The target is acyl carrier protein from Actinomycetota.

Target sequence: MDQQLFDRFKKCAVDVLAVDAAKITMEASFKDDLGSDSLDLVEFVMALEEEFGISVPESELEGVDTVGKAFNLVSAKVS

Starting antibody Fv, each chain numbered sequentially: VH: QVQLQQSGPRLVRPSQTLSLTCAISGDSITNKLIAWSWIRQSPSRGLEWLGRTLHVVKWTNDYAVSVKSRITVNPDTSRNQFTLQLNSVTPEDTALYYCARFDGRFRGRPFDYWGQGTLVTVSS VL: QSALTQPASVSGSPGQSITISCTGTSSDIVSLDFLTWYQQHPDKAPKVLLYYVGNRYSGVSSRFSGSKSGNTASLTISGLQAEDQADYHCSSRASADIWVFGGGTKLTVL

Binding was never measured: all structures and outcomes here come from a structure prediction model.

## Trial 1: heavy 54

The first replacement is heavy leucine 54 to tyrosine, in CDR-H2, where the leucine rests against target Leu39. The predicted effect is positive, and this variant succeeds the starting design as the reference, the best design so far, on which each trial builds. Tyr54 keeps the Leu39 contact and adds target Ser38, probably because its ring covers more of the helix surface.

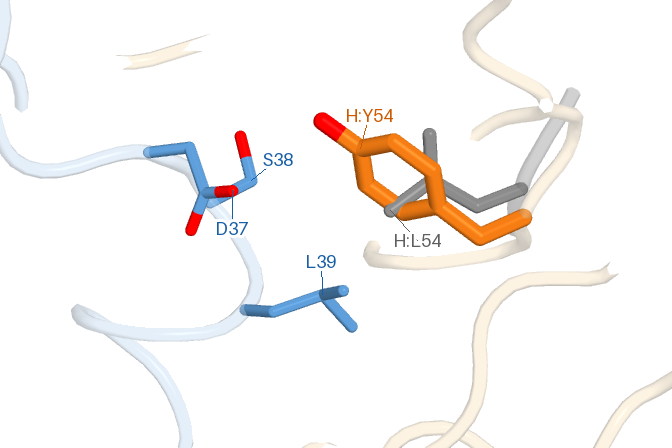
Heavy leucine 54 (gray) to tyrosine (orange), with target Asp37, Ser38 and Leu39 (blue). Throughout, dashed lines are the polar contacts of just the one model drawn; the description keeps to bonds found in a majority of the models.

## Trial 2: heavy 54 and 107

Heavy tyrosine 54 to glycine is paired with heavy arginine 107 to glutamine. The tyrosine covers target Ser38 and Leu39, while the CDR-H3 arginine hydrogen-bonds to the backbone of target Asp15. Predicted binding is reduced, and the model cannot place the antibody reliably. Losing either the ring or the arginine could be responsible.

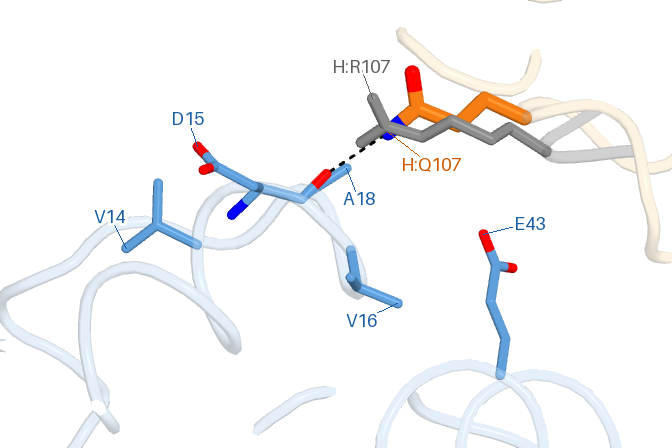
Heavy arginine 107 to glutamine, with target Asp15, Val16 and Glu43.

## Trial 3: heavy 104

Heavy glycine 104 to tyrosine adds a side chain at a CDR-H3 position that only grazes target Glu43. The variant outperforms the reference in silico and takes its place. Tyr104 hydrogen-bonds to target Asp37 and lies against Asp37, Leu39 and Asp40, while heavy Val56 takes over a Leu39 contact from heavy Phe102. Tyrosine plausibly suits this mixed patch by offering a ring to the leucine and a hydrogen-bond donor to the acid.

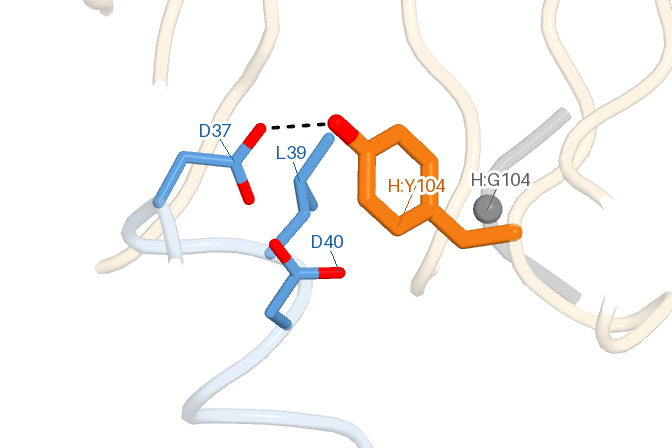
Heavy glycine 104 to tyrosine, with target Asp37, Leu39 and Asp40.

## Trial 4: heavy 33

In CDR-H1, heavy leucine 33 to proline alters a residue now nestled against target Val42, Glu43 and Met46. The result is a poorer predicted binder. Pro33 only brushes target Leu39 and Val42, and new contacts with target Glu58 elsewhere do not compensate. Proline probably lacks the reach to cover this largely hydrophobic helix face.

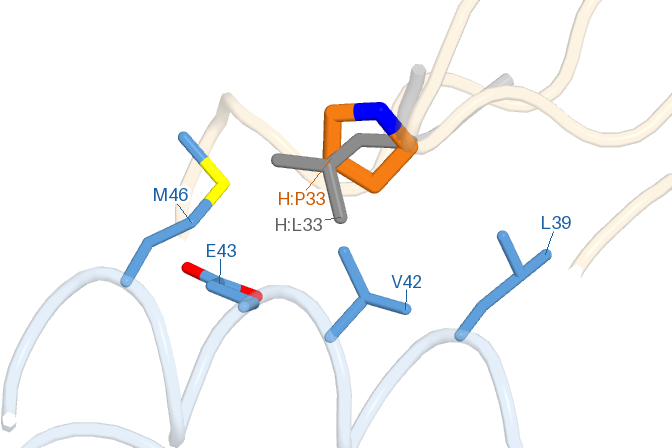
Heavy leucine 33 to proline, with target Val42, Glu43 and Met46.

## Trial 5: light 93

The replacement is light arginine 93 to histidine, in CDR-L3. The arginine forms salt bridges with target Asp37 and Asp40 and a hydrogen bond to the Gly35 backbone. By the model, the variant is far less likely to bind. No dependable pose emerges, perhaps because histidine, shorter and mostly neutral, cannot span the acids or balance their charge.

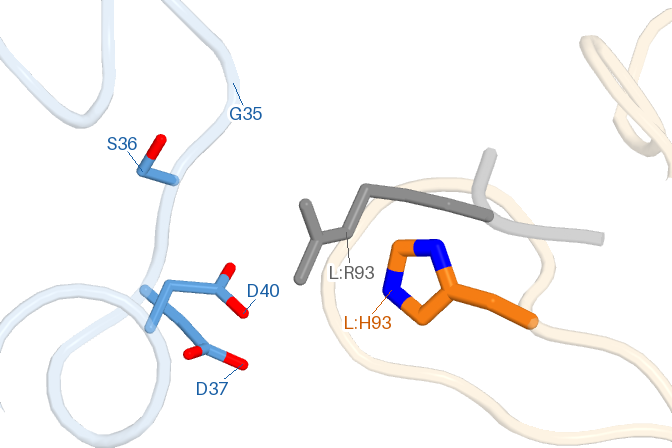
Light arginine 93 to histidine, with target Gly35, Asp37 and Asp40.

## Trial 6: heavy 54 and light 93

This trial combines heavy tyrosine 54 to serine with light arginine 93 to leucine. The tyrosine touches target Ser38 and Leu39, and the arginine holds target Gly35, Asp37 and Asp40. The predicted effect is strongly negative, and the antibody's placement is uncertain. Aromatic packing and charge pairing are removed together, so their costs cannot be separated.

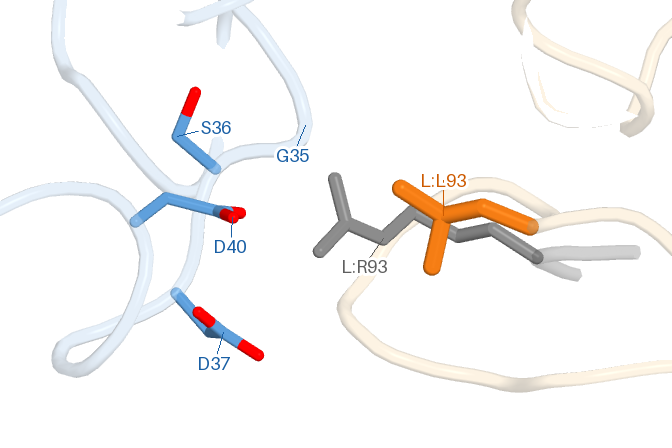
Light arginine 93 to leucine, with target Gly35, Asp37 and Asp40.

## Trial 7: heavy 33 and light 33

Heavy leucine 33 to tyrosine accompanies light aspartate 33 to asparagine. The leucine sits on target Val42, Glu43 and Met46, while the CDR-L1 aspartate skims target Ala18. Predicted binding is greatly reduced. Neither new residue keeps a stable contact, and the pose shifts, with heavy Val56 leaving target Ser38 and Leu39. The tyrosine may be too bulky here, though the asparagine could also contribute.

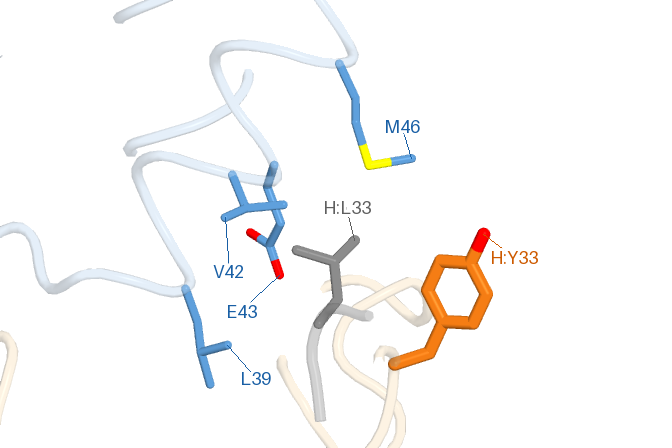
Heavy leucine 33 to tyrosine, with target Val42, Glu43 and Met46.

## Trial 8: heavy 32 and light 34

The replacements are heavy lysine 32 to asparagine and light phenylalanine 34 to asparagine. In the reference, the CDR-H1 lysine hardly reaches target Glu58, and the CDR-L1 phenylalanine leans on target Ala18. Predicted binding is essentially unchanged, so neither is kept. Heavy Asn32 and the heavy Val57 backbone gain hydrogen bonds to Glu58, while light Asn34 makes no lasting contact. A gain and a loss may be cancelling.

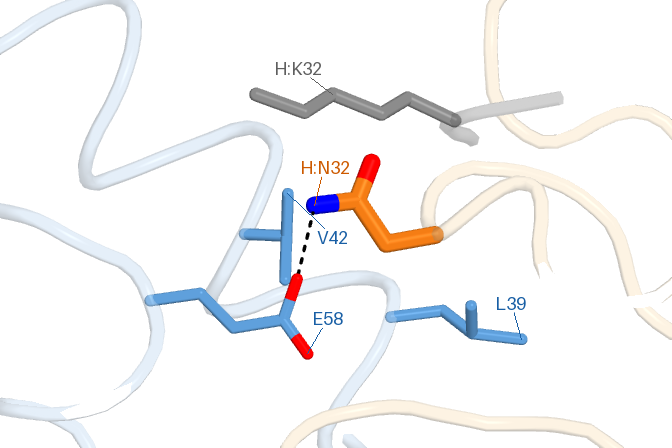
Heavy lysine 32 to asparagine, with target Leu39, Val42 and Glu58.

## Trial 9: light 96

Light alanine 96 to leucine enlarges a CDR-L3 residue that lies against target Lys31, Gly35 and Ser36. The variant underperforms in silico by a wide margin. The model finds no convincing pose, possibly because this target loop leaves little room beyond a methyl group.

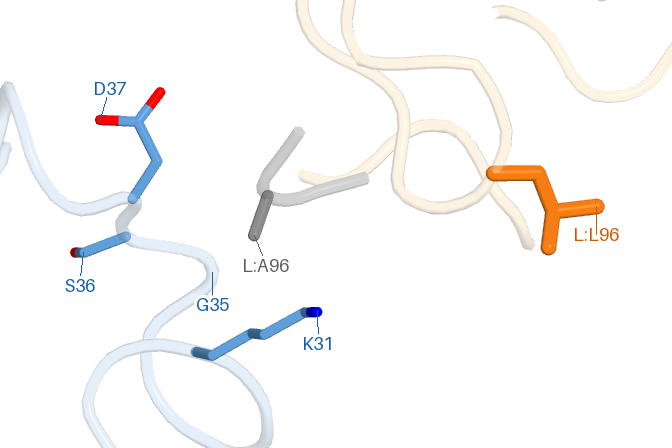
Light alanine 96 to leucine, laid onto the reference pose, with target Lys31, Gly35 and Ser36.

## Trial 10: light 97

Light aspartate 97 to alanine removes a CDR-L3 charge that pairs with target Lys31 but also sits near the like-charged target Asp37. This is a much poorer predicted binder. Ala97 touches both residues without a salt bridge, and light Arg93 loses its own bridge to Asp37. The Lys31 pairing appears to outweigh the nearby repulsion, and may help position the loop.

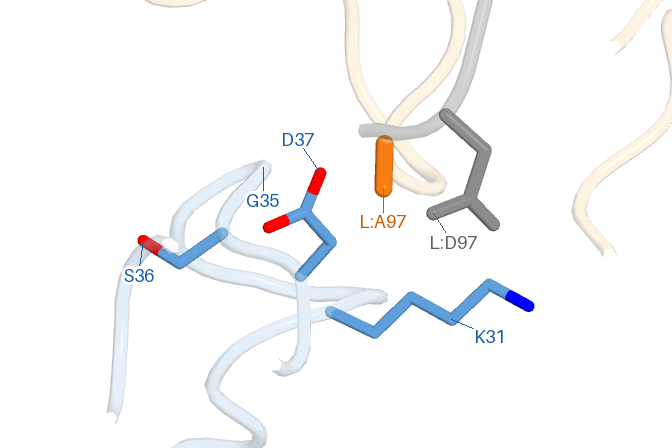
Light aspartate 97 to alanine, with target Lys31 and Asp37.

## Trial 11: heavy 35 and 104

Heavy alanine 35 to isoleucine comes with heavy tyrosine 104 to asparagine. The alanine just reaches target Leu39, while the tyrosine engages target Asp37, Leu39 and Asp40. The model rates this variant far less likely to bind and leaves its pose unresolved. Loss of the ring and crowding by isoleucine are both possible causes.

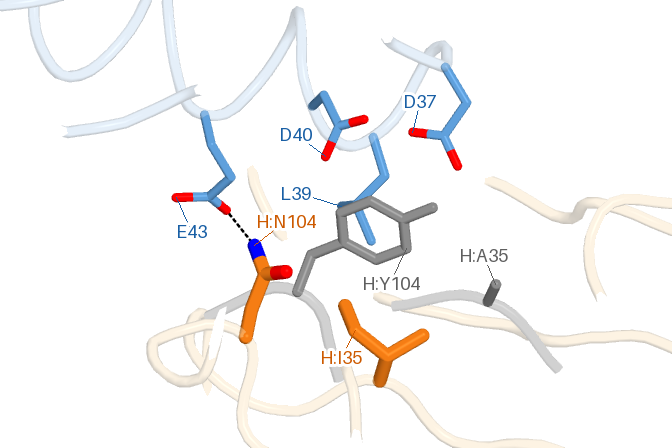
Heavy tyrosine 104 to asparagine and heavy alanine 35 to isoleucine, with target Asp37, Leu39 and Asp40.

## Trial 12: heavy 32 and 106

Heavy lysine 32 to serine is tried with heavy phenylalanine 106 to glycine. The lysine makes marginal contact with target Glu58, and the CDR-H3 phenylalanine has no consistent partner on the target. Predicted binding is greatly improved, and both replacements enter the reference.

Ser32 hydrogen-bonds to Glu58, as does the heavy Val57 backbone, and the Gly106 backbone bonds to target Glu43. Light Phe34 also reaches target Leu17. Smaller residues may let the loops settle closer to the acids, but neither replacement can be credited alone.

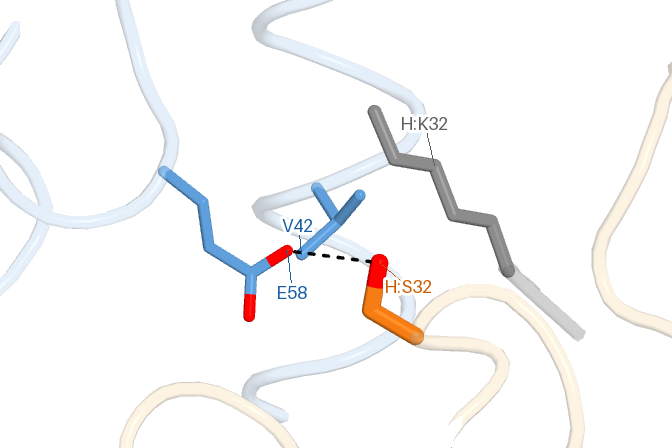
Heavy lysine 32 to serine, with target Val42 and Glu58.

## Trial 13: heavy 34

Heavy isoleucine 34 to valine trims a CDR-H1 residue at the fringe of target Leu39. The predicted effect is about neutral, and the reference keeps isoleucine. Valine makes the same glancing contact, which suggests that the extra carbon matters little.

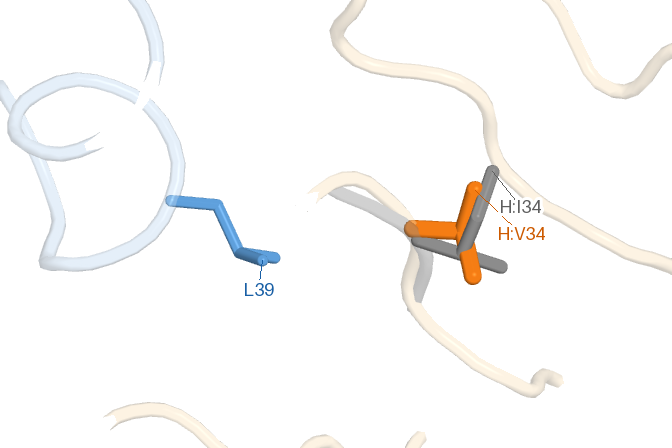
Heavy isoleucine 34 to valine, with target Leu39.

## Trial 14: heavy 33 and light 30

Here heavy leucine 33 to arginine joins light valine 30 to glycine. The leucine covers target Val42, Glu43 and Met46, whereas the valine has no regular target contact. The predicted effect is strongly negative, with no trustworthy pose. Although Glu43 offers an opposite charge, arginine may be ill suited to its hydrophobic neighbours. The glycine could also loosen CDR-L1.

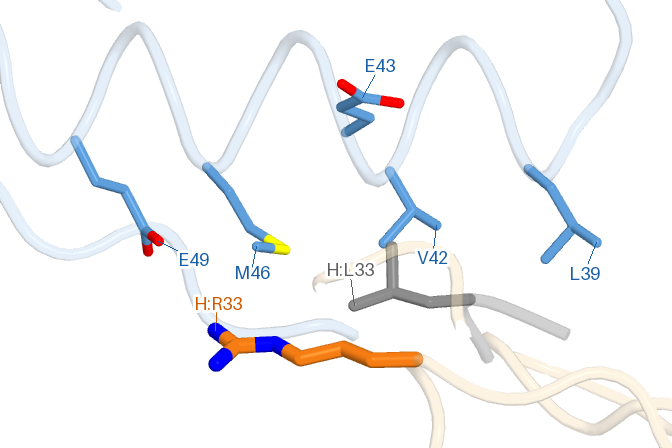
Heavy leucine 33 to arginine, with target Val42, Glu43, Met46 and Glu49.

## Trial 15: heavy 104 and light 93

Heavy tyrosine 104 to serine is combined with light arginine 93 to lysine. Both old residues engage target Asp37 and Asp40, the tyrosine also touching Leu39 and the arginine Gly35. In silico, the variant badly underperforms the reference. Ser104 touches only Leu39, and Lys93 keeps its bonds to Gly35 and Asp40. Both lose Asp37, a likely reason for the drop, though their shares are unknown.

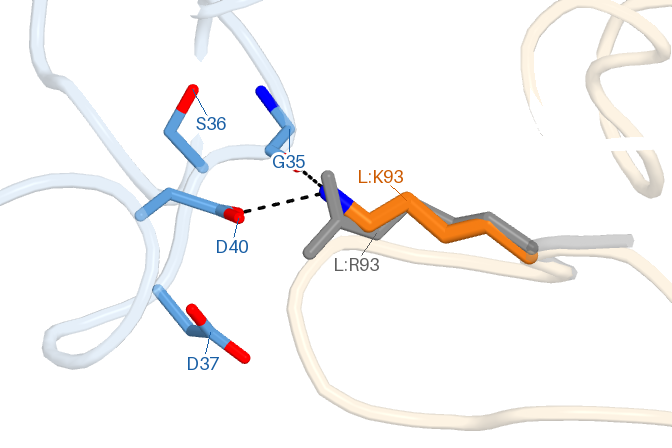
Light arginine 93 to lysine, with target Gly35, Asp37 and Asp40.

## Trial 16: heavy 54

Heavy tyrosine 54 to alanine shortens the side chain lying over target Ser38 and Leu39. Predicted binding is sharply reduced, and the model cannot settle on a pose. With nothing else changed, this points to a need for the tyrosine side chain, probably for the surface it covers.

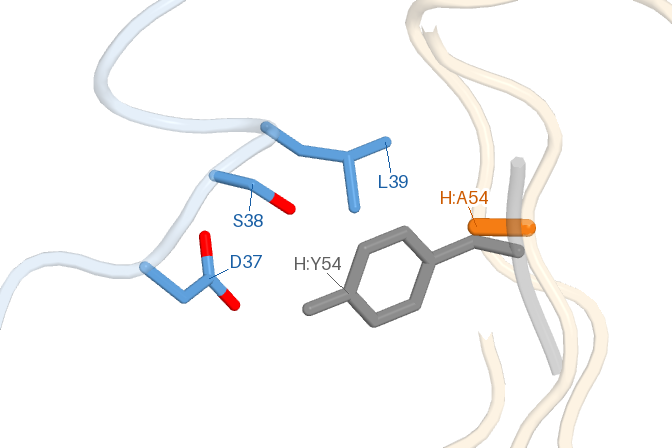
Heavy tyrosine 54 to alanine, with target Asp37, Ser38 and Leu39.

## Trial 17: heavy 54 and 104

The replacements are heavy tyrosine 54 to phenylalanine and heavy tyrosine 104 to phenylalanine. Both tyrosines touch target Leu39, with Tyr54 also meeting Ser38 and Tyr104 hydrogen-bonding to Asp37. The variant is a far poorer predicted binder and lacks a reliable pose. Since both rings remain, at least one hydroxyl seems important. The bond to Asp37 makes Tyr104 the likelier candidate, but the trial does not isolate it.

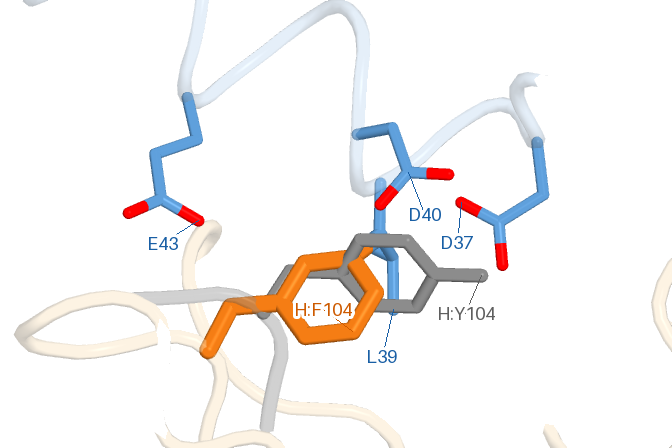
Heavy tyrosine 104 to phenylalanine, with target Asp37, Leu39 and Asp40.

## Trial 18: light 96

Light alanine 96 to asparagine puts a polar side chain where alanine meets target Lys31 and Gly35. By the model, binding becomes far less likely, and the pose is too uncertain to interpret. Polar asparagine and nonpolar leucine both fare badly here, so size is the probable limit.

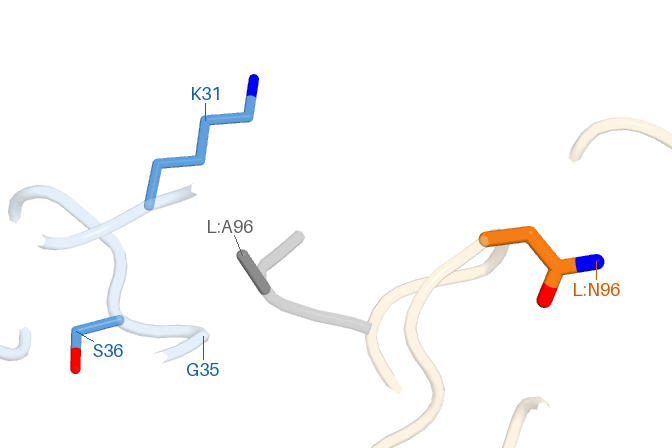
Light alanine 96 to asparagine, laid onto the reference pose, with target Lys31, Gly35 and Ser36.

## What the predictions favor

The best design is the reference from trial 12, a far better predicted binder than the start, with a confidently modelled interface. Its replacements are all in the heavy chain: lysine 32 to serine, leucine 54 to tyrosine, glycine 104 to tyrosine and phenylalanine 106 to glycine.

Final sequence: VH: QVQLQQSGPRLVRPSQTLSLTCAISGDSITNSLIAWSWIRQSPSRGLEWLGRTYHVVKWTNDYAVSVKSRITVNPDTSRNQFTLQLNSVTPEDTALYYCARFDYRGRGRPFDYWGQGTLVTVSS VL: QSALTQPASVSGSPGQSITISCTGTSSDIVSLDFLTWYQQHPDKAPKVLLYYVGNRYSGVSSRFSGSKSGNTASLTISGLQAEDQADYHCSSRASADIWVFGGGTKLTVL

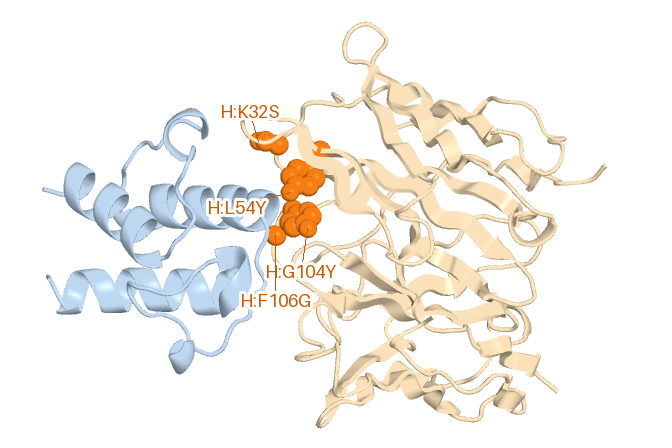
The final complex, with the target pale blue, the binder pale orange and side chains that differ from the start as orange spheres.

The predictions favor a binder that covers target Leu39 while satisfying the acids around it. Tyrosines at heavy 54 and 104 supply the cover, and Tyr104 adds a hydrogen bond to target Asp37. Arginine is favored at light 93, where it bridges target Asp37 and Asp40. Heavy Arg52 and Arg109 also form salt bridges with this acidic face, although no trial varies them.

Around that core, the model prefers leucine at heavy 33 against target Val42 and Met46, a small alanine at light 96, and aspartate at light 97 to pair with target Lys31. Heavy Ser32 and Gly106 are favored as a pair, reaching target Glu58 and Glu43 through hydrogen bonds.

The predictions argue against shrinking the tyrosines, removing both their hydroxyls, enlarging light 96 or giving up the charge at light 93 or 97. Proline is disfavored at heavy 33, and paired replacements cast doubt on tyrosine and arginine there too.